# Mutations in a minibinder against a PRC-barrel domain-containing protein

The target was a PRC-barrel domain-containing protein from Rubrobacteraceae.

Target sequence: MEEANDRSDNPYTQLEGYSLTDASGEDVGEIEDTVYDAPSDVLKYVVVRGRAIPADQIRVDAEDQRVSVPYDAMTIESAPRIEETSGDFDDTVREHYDDYG

Starting binder sequence: SPSDLMIMDRIYLFRSRGGRYGFIAVYRAGEVEVIRIPASDTARESLRAVTLALIERANPRIRRWLERFMRREGLKRR

Structure prediction before any mutation:
Amino acid sequence: MEEANDRSDNPYTQLEGYSLTDASGEDVGEIEDTVYDAPSDVLKYVVVRGRAIPADQIRVDAEDQRVSVPYDAMTIESAPRIEETSGDFDDTVREHYDDYG
Amino acid sequence: SPSDLMIMDRIYLFRSRGGRYGFIAVYRAGEVEVIRIPASDTARESLRAVTLALIERANPRIRRWLERFMRREGLKRR
Repeated sequence: MEEANDRSDNPYTQLEGYSLTDASGEDVGEIEDTVYDAPSDVLKYVVVRGRAIPADQIRVDAEDQRVSVPYDAMTIESAPRIEETSGDFDDTVREHYDDYG
Repeated sequence: SPSDLMIMDRIYLFRSRGGRYGFIAVYRAGEVEVIRIPASDTARESLRAVTLALIERANPRIRRWLERFMRREGLKRR
């Protein structure tokens, strides 16, 4: 947990329970789950209100236990729920957020 | 062969508040299986059982990772 980069490259970073804020600083909710690509141990998603959010652009404030993302709350709230996806999960989530990106 | 379509080609580990685990298994045929391990007195036994079942359907690289995961989590006991 003492690495300089505590985001996608550190599988032991504990983000569950951190608050998540959108691009405008609006509080979207708490991180319920963190999702890792298991073979590589890379953090792929954080989950807020059942929605997967790509983790490759997050900013972590460990002192305040807060995470910010470059997506707005409406984009996050319309994203696929993690249990309702089928087929290629990664492509589904990426396609959703790439429409803004 | 038809059995090749049941091979798991990708797996995601999710971790929840309170140390609970789950998996998202993606099979070669495109099927996605989401498995959550409920918090309980038997959660470790359930995690062991789920992990062993996933190993049976995993490609060699994922199987190796799952075996490491079991060792790391103290689930390797037979």

All structures and binding effects described here were computed rather than measured.

## Trial 1: Y12F, L13A, R36K, R72Q

Per the model, Y12F, L13A, R36K and R72Q together probably lowered affinity. On the binder's first strand, Phe12 kept its packing and Ala13 its backbone hydrogen bond. However, Lys36 on the third strand lost the salt bridge to target Asp33, and Gln72 on the third helix lost the one to target Asp41. No single mutation could be blamed, and the start remained the running best.

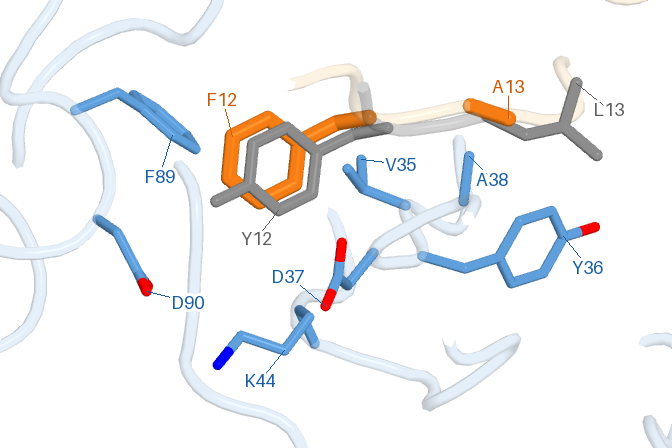
Y12F and L13A, with old side chains gray, new ones orange, and target residues, including Val35, Tyr36 and Lys44, blue. These views use one predicted model apiece and draw its polar contacts as dashes; the text goes by what most predictions agree on, which may be fewer bonds.

## Trial 2: R10G

The computed verdict on R10G was greatly reduced binding. Arg10, on the binder's first strand, had formed salt bridges with target Asp88 and Asp90, and the glycine variant could not be placed reliably. Losing a positive charge beside those acids was a plausible cause, and the arginine stayed.

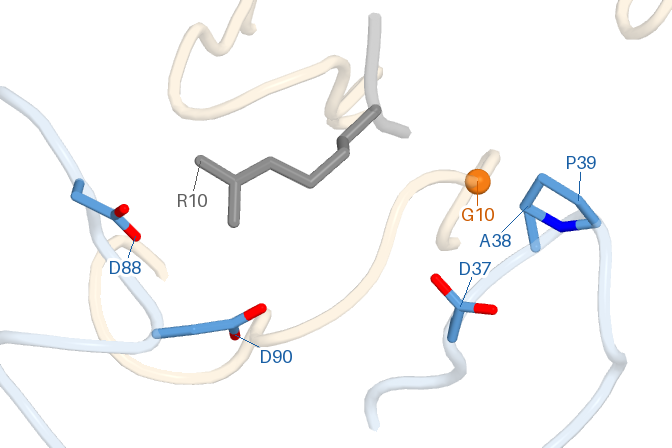
R10G overlaid on the earlier pose, near target Asp88 and Asp90.

## Trial 3: R10Y

Once R10Y was made, the binder was predicted to grip far more loosely than the running best. No dependable binding mode emerged, and the mutation was dropped. Tyrosine suits a strand but cannot form salt bridges with target Asp88 and Asp90, suggesting that bulk was no substitute for charge.

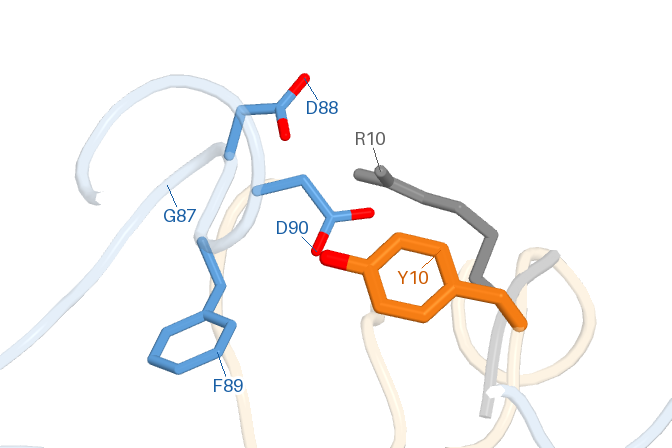
R10Y overlaid on the earlier pose, near target Gly87 through Asp90.

## Trial 4: I11V, L13F, R15I, S16N

The expected effect of I11V, L13F, R15I and S16N on affinity was severely detrimental. These first-strand positions had paired with the backbone of target Ala38, Tyr36 and Thr34, while binder Ser16 hydrogen-bonded to target Asp33. The variant had no trustworthy pose to show which change mattered, and all four were discarded.

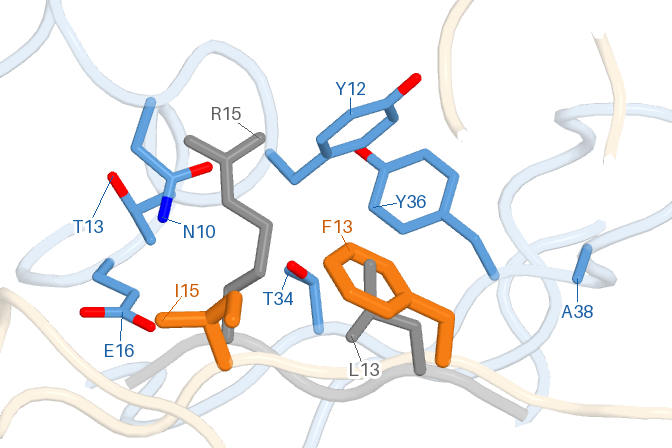
R15I and L13F beside target Tyr12, Glu16, Thr34 and Tyr36.

## Trial 5: R72L

With R72L, the predicted result was an improvement in binding. Leucine on the third helix gave up the salt bridge to target Asp41 and made no stable contact itself. Binder Arg15 took over that bridge and added a hydrogen bond to target Thr34, perhaps outweighing the contacts lost by binder Arg17 and Ile24. This variant became the running best.

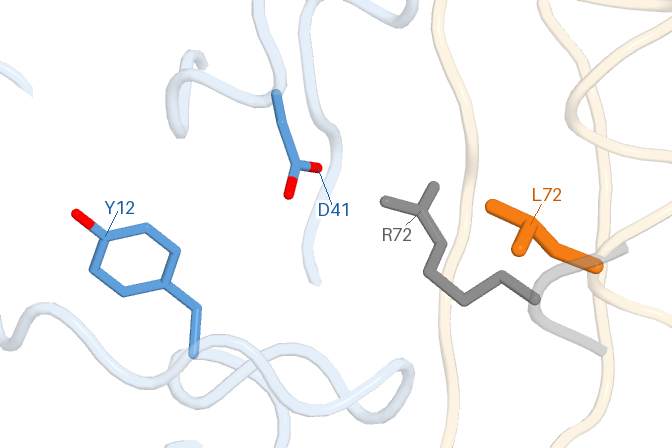
R72L with target Tyr12 and Asp41.

## Trial 6: R15H

In the model, the binder bearing R15H engaged the target far less tightly than the running best. Its first-strand Arg15 had contacted target Thr34, Tyr36 and Asp41, whereas histidine left the pose uncertain. In this background the shorter, mostly neutral side chain may have been unable to replace the salt bridge. Arginine was retained.

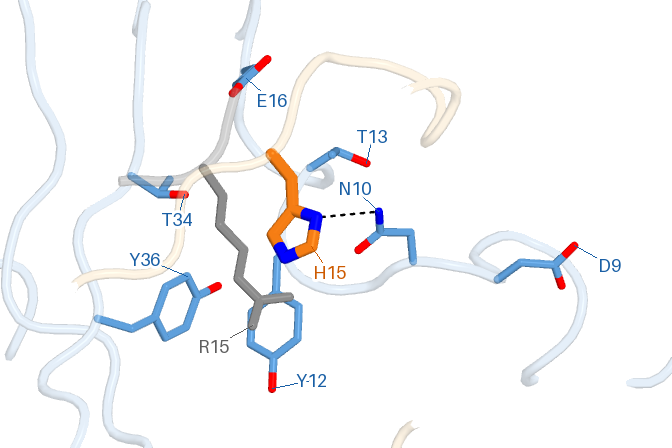
R15H among target Tyr12, Glu16, Thr34 and Tyr36.

## Trial 7: F14I

Per the model, F14I probably boosted affinity by a large margin. First-strand Phe14 had rested against target Asp33, Val35 and Ile82, and isoleucine kept only the Asp33 contact. Binder Arg15 switched its salt bridge from target Asp41 to Glu16, and binder Arg17 regained target Glu30 and Gly17. Beta-branched residues favor strands, so isoleucine may have helped position its neighbors. F14I joined R72L in the running best.

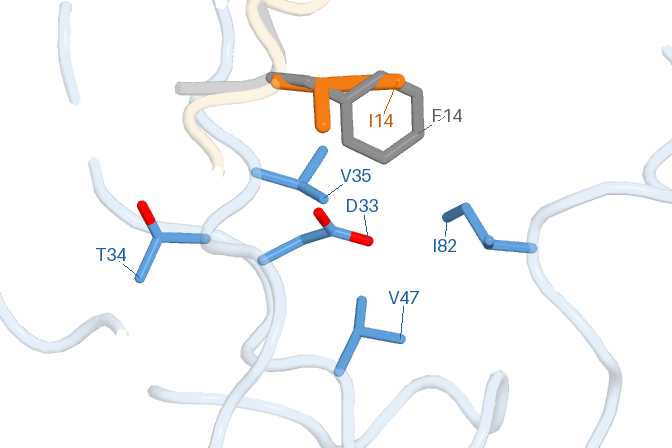
F14I facing target Asp33, Val35 and Ile82.

## Trial 8: R15H, G30T, V32H, R61S

The predicted verdict on R15H, G30T, V32H and R61S was sharply reduced binding. Binder His15 replaced the salt bridge to target Glu16 with a hydrogen bond, and third-helix Ser61 only grazed target Pro39, where arginine had packed. On the third strand, Thr30 made no lasting contact, while His32 hydrogen-bonded to the backbone of target Thr85 and Gly87. Those new bonds evidently did not compensate, and the set was dropped.

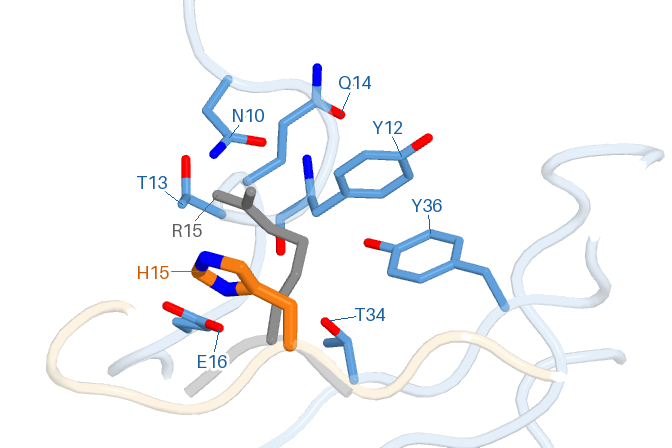
R15H near target Tyr12, Glu16 and Thr34.

## Trial 9: R15H

Once R15H alone was made, the binder was expected to grip about as tightly as the running best. Histidine kept the backbone pairing with target Thr34, lay against target Tyr12 and hydrogen-bonded to target Glu16 in place of the salt bridge. The contrast with trial 6 suggested that F14I had made histidine tolerable, and that trial 8's loss involved its other mutations. The running best kept Arg15.

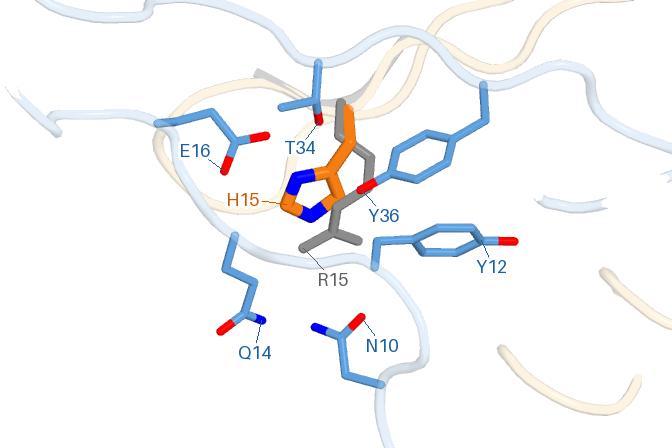
R15H alongside target Tyr12, Glu16, Thr34 and Tyr36.

## Trial 10: Y12W

The computed effect of Y12W on affinity was strongly detrimental. The binder's first-strand Tyr12 had packed against target Val35 and Tyr36 and hydrogen-bonded to Asp90. Tryptophan lost those interactions and leaned on target Lys44 and Asp90 instead. The larger ring probably fitted this site poorly, and tyrosine stayed.

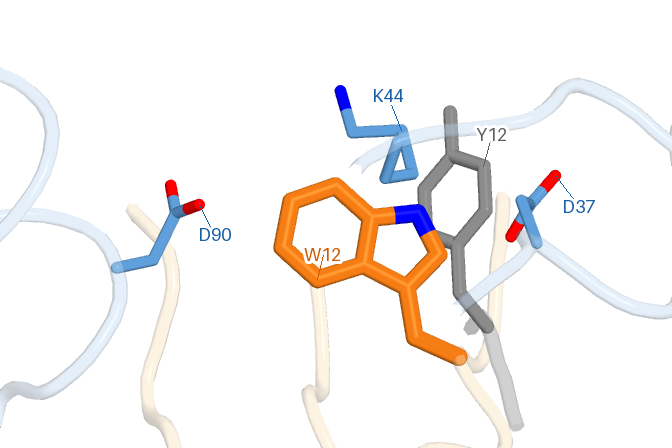
Y12W with target Asp37, Lys44 and Asp90, the old binder overlaid on the new pose.

## Trial 11: R68H

When the binder took on R68H, the modelled result was a large loss of binding. Third-helix Arg68 had formed a salt bridge with target Asp41, but histidine held no persistent contact. The pose shifted, and binder Arg15 lost its bridge to target Glu16. Arginine, which was kept, may have supplied the reach and charge to steady the binder's orientation.

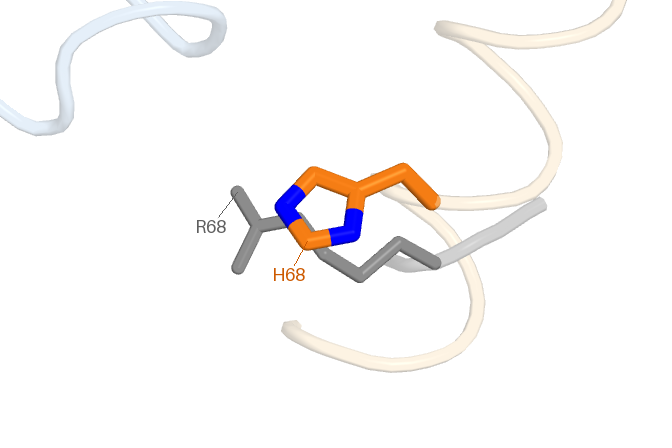
R68H, with the old binder overlaid on the new pose.

## Trial 12: I14E, R15Y, R17N, R61M

The binder bearing I14E, R15Y, R17N and R61M was predicted to engage far less tightly than the running best. No convincing complex emerged, and the set was rejected. It removed the first-strand arginines paired with target Glu16 and Glu30, altered the helix residue over target Pro39, and put an acid where isoleucine had met target Asp33. Poorer charge complementarity was a likely contributor.

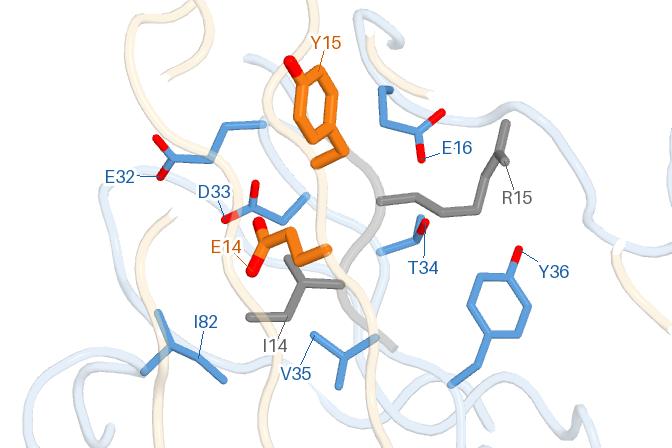
R15Y and I14E overlaid on the earlier pose, near target Glu16, Asp33 and Tyr36.

## Trial 13: L13M, I14L, S16R, L72M

Per the model, L13M, I14L, S16R and L72M probably lowered affinity substantially. On the first strand, Met13 kept its backbone pairing, Leu14 moved from target Asp33 to Val35, and Arg16 replaced serine's hydrogen bond to target Asp33 with a salt bridge. Binder Met72 remained disengaged, and binder Arg15 lost target Glu16. These mixed changes did not explain so large a drop, and none was kept.

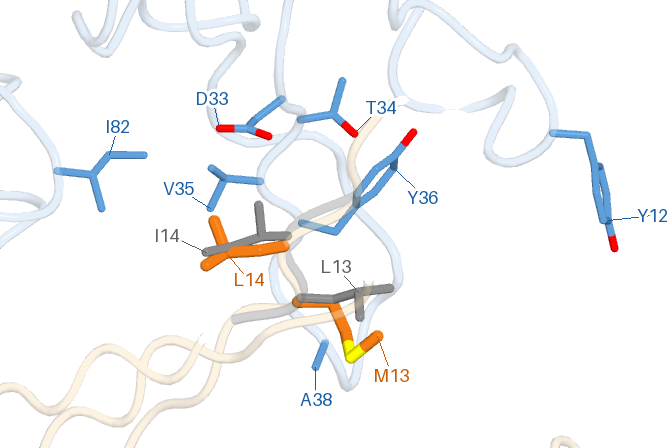
L13M and I14L along target Asp33 through Tyr36.

## Trial 14: I11L, L13V, A49R, L72R

The computed verdict on I11L, L13V, A49R and L72R was improved binding. First-strand Leu11 and Val13 preserved their backbone bonds and added packing against target Ala38 and Tyr12, respectively. Arg49 on the second helix, like the alanine before it, had no regular target partner. The restored binder Arg72 now reached target Asp9, Pro11 and Tyr12 rather than its original partner, Asp41. Credit could not be divided, and all four entered the running best.

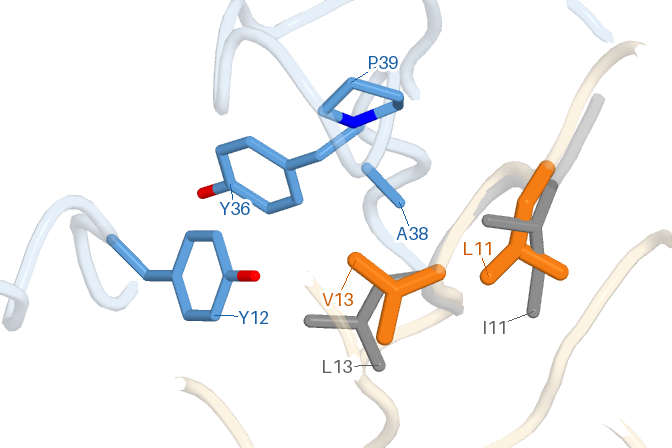
L13V and I11L beside target Tyr12, Tyr36, Ala38 and Pro39.

## Trial 15: L11K, R17N, I24V, R61W

Once L11K, R17N, I24V and R61W were made, the predicted grip was far looser than the running best's. Binder Leu11, second-strand Ile24 and third-helix Arg61 had packed against target Ala38, Ile82 and Pro39, respectively, while binder Arg17 paired with target Glu30. Without a reliable pose the damage could not be localized, and the set was discarded.

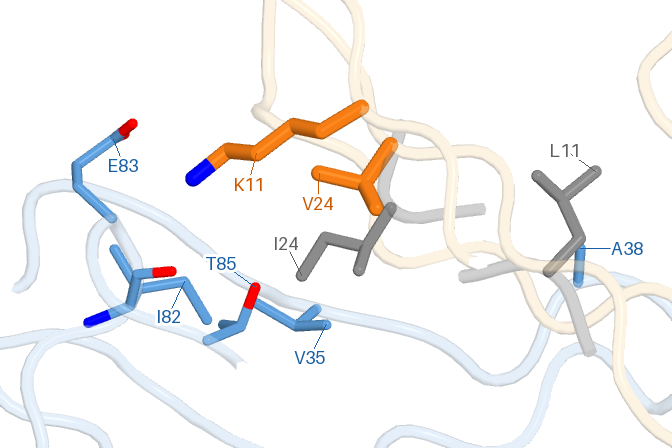
L11K and I24V overlaid on the earlier pose, near target Ala38 and Ile82.

## Trial 16: R15F

The expected effect of R15F on affinity was highly detrimental. First-strand Arg15 had lain against target Tyr12 and paired with the backbone of target Thr34, but the phenylalanine variant found no well-defined placement. Unlike arginine or histidine, its side chain cannot form conventional hydrogen bonds, which may matter near target Glu16. Arginine stayed.

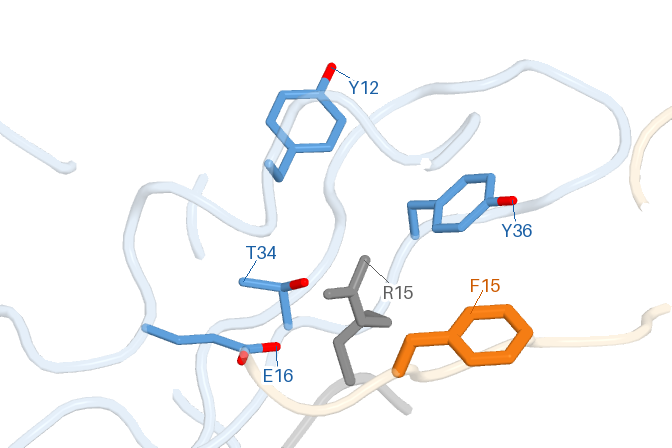
R15F with target Tyr12, Glu16, Thr34 and Tyr36.

## Trial 17: L11Y

With L11Y, the predicted result was a major loss of binding. First-strand Leu11 had met target Ala38 through both backbone and side chain, whereas tyrosine left the complex unresolved. Since isoleucine and leucine had both been accommodated, a bulky aromatic ring probably did not fit. Leucine was retained.

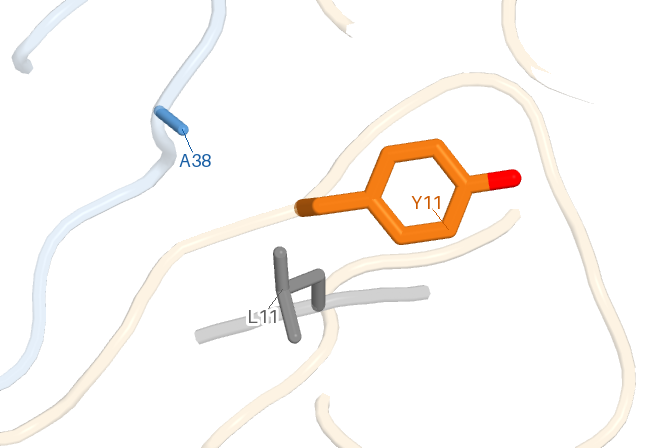
L11Y next to target Ala38.

## Trial 18: W65R

In the computation, the binder bearing W65R engaged the target much less tightly than the running best. Third-helix Trp65 had covered target Ala38 and Pro39 and hydrogen-bonded to Asp41 and the Ala38 backbone. Arginine kept only the Pro39 contact. A new bridge from binder Arg72 to target Asp41 apparently could not replace the broad indole ring, and tryptophan stayed.

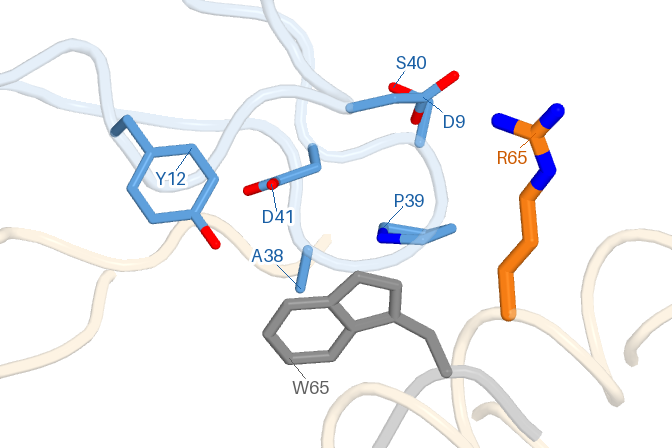
W65R near target Ala38, Pro39 and Asp41.

## Trial 19: V13I, I14F, V34T, W65F

Per the model, V13I, I14F, V34T and W65F probably lowered affinity steeply. Binder Ile13 traded packing against target Tyr12 for Tyr36 and Ala38, binder Phe14 turned from target Asp33 to Val35, and third-strand Thr34 lost valine's faint contacts. Binder Phe65 kept the packing but lacked tryptophan's hydrogen bonds. That loss and the reversal of F14I were reasonable suspects, though neither was isolated here. The running best was unchanged.

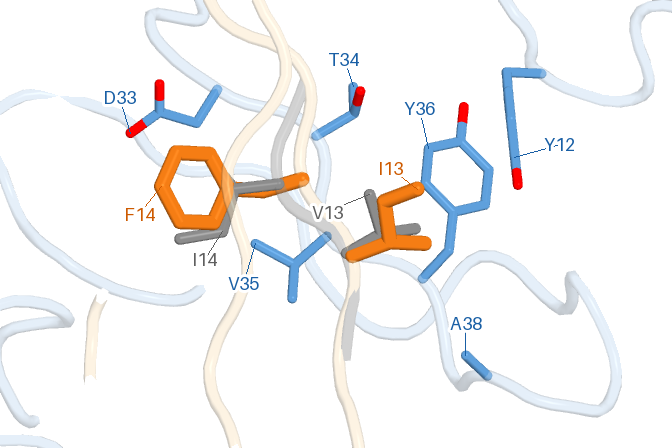
V13I and I14F beside target Tyr12, Asp33, Val35 and Tyr36.

## The overall best design

The best design came from trial 14 and was predicted to bind far better than the start. It carried I11L, L13V, F14I and A49R, with position 72 back at arginine.

Final binder sequence: SPSDLMIMDRLYVIRSRGGRYGFIAVYRAGEVEVIRIPASDTARESLRRVTLALIERANPRIRRWLERFMRREGLKRR

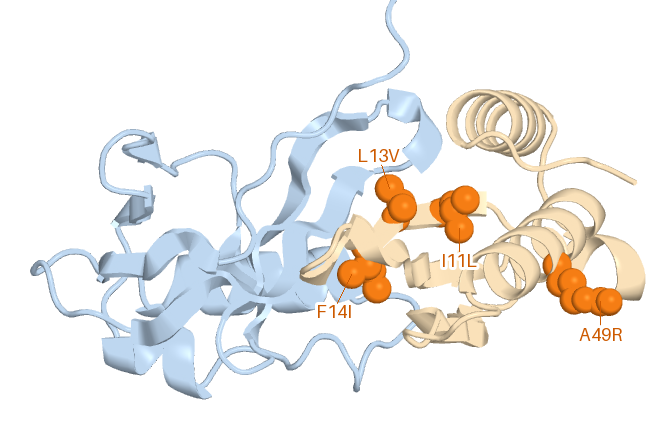
The whole final complex, with the target pale blue, the binder pale orange and side chains differing from the start as orange spheres.

## What this target wants from a binder

The predictions favored a first strand whose residues 11, 13 and 15 paired with the backbone of target Ala38, Tyr36 and Thr34. Aliphatic side chains suited binder positions 11, 13 and 14, with Ile14 giving the clearest individual gain. Binder Tyr12 supplied both packing and a hydrogen bond to target Asp90.

Around that strand, the predictions favored long, positive side chains facing the target's acids: binder Arg10 at target Asp90, Arg17 at Glu30, Arg36 at Asp33 and Glu83, and Arg68 at Asp41. Of these, only Arg10 and Arg68 were tested singly. Binder position 15 suited arginine and tolerated histidine only with Ile14 present. On the third helix, Trp65 offered a broad ring and hydrogen bonding around target Ala38 through Asp41, while the preference at binder position 72 seemed to depend on context.

The predictions argued against removing the binder's charge at 10 or 68, placing tyrosine at 11, tryptophan at 12 or phenylalanine at 14 or 15, and giving up Trp65.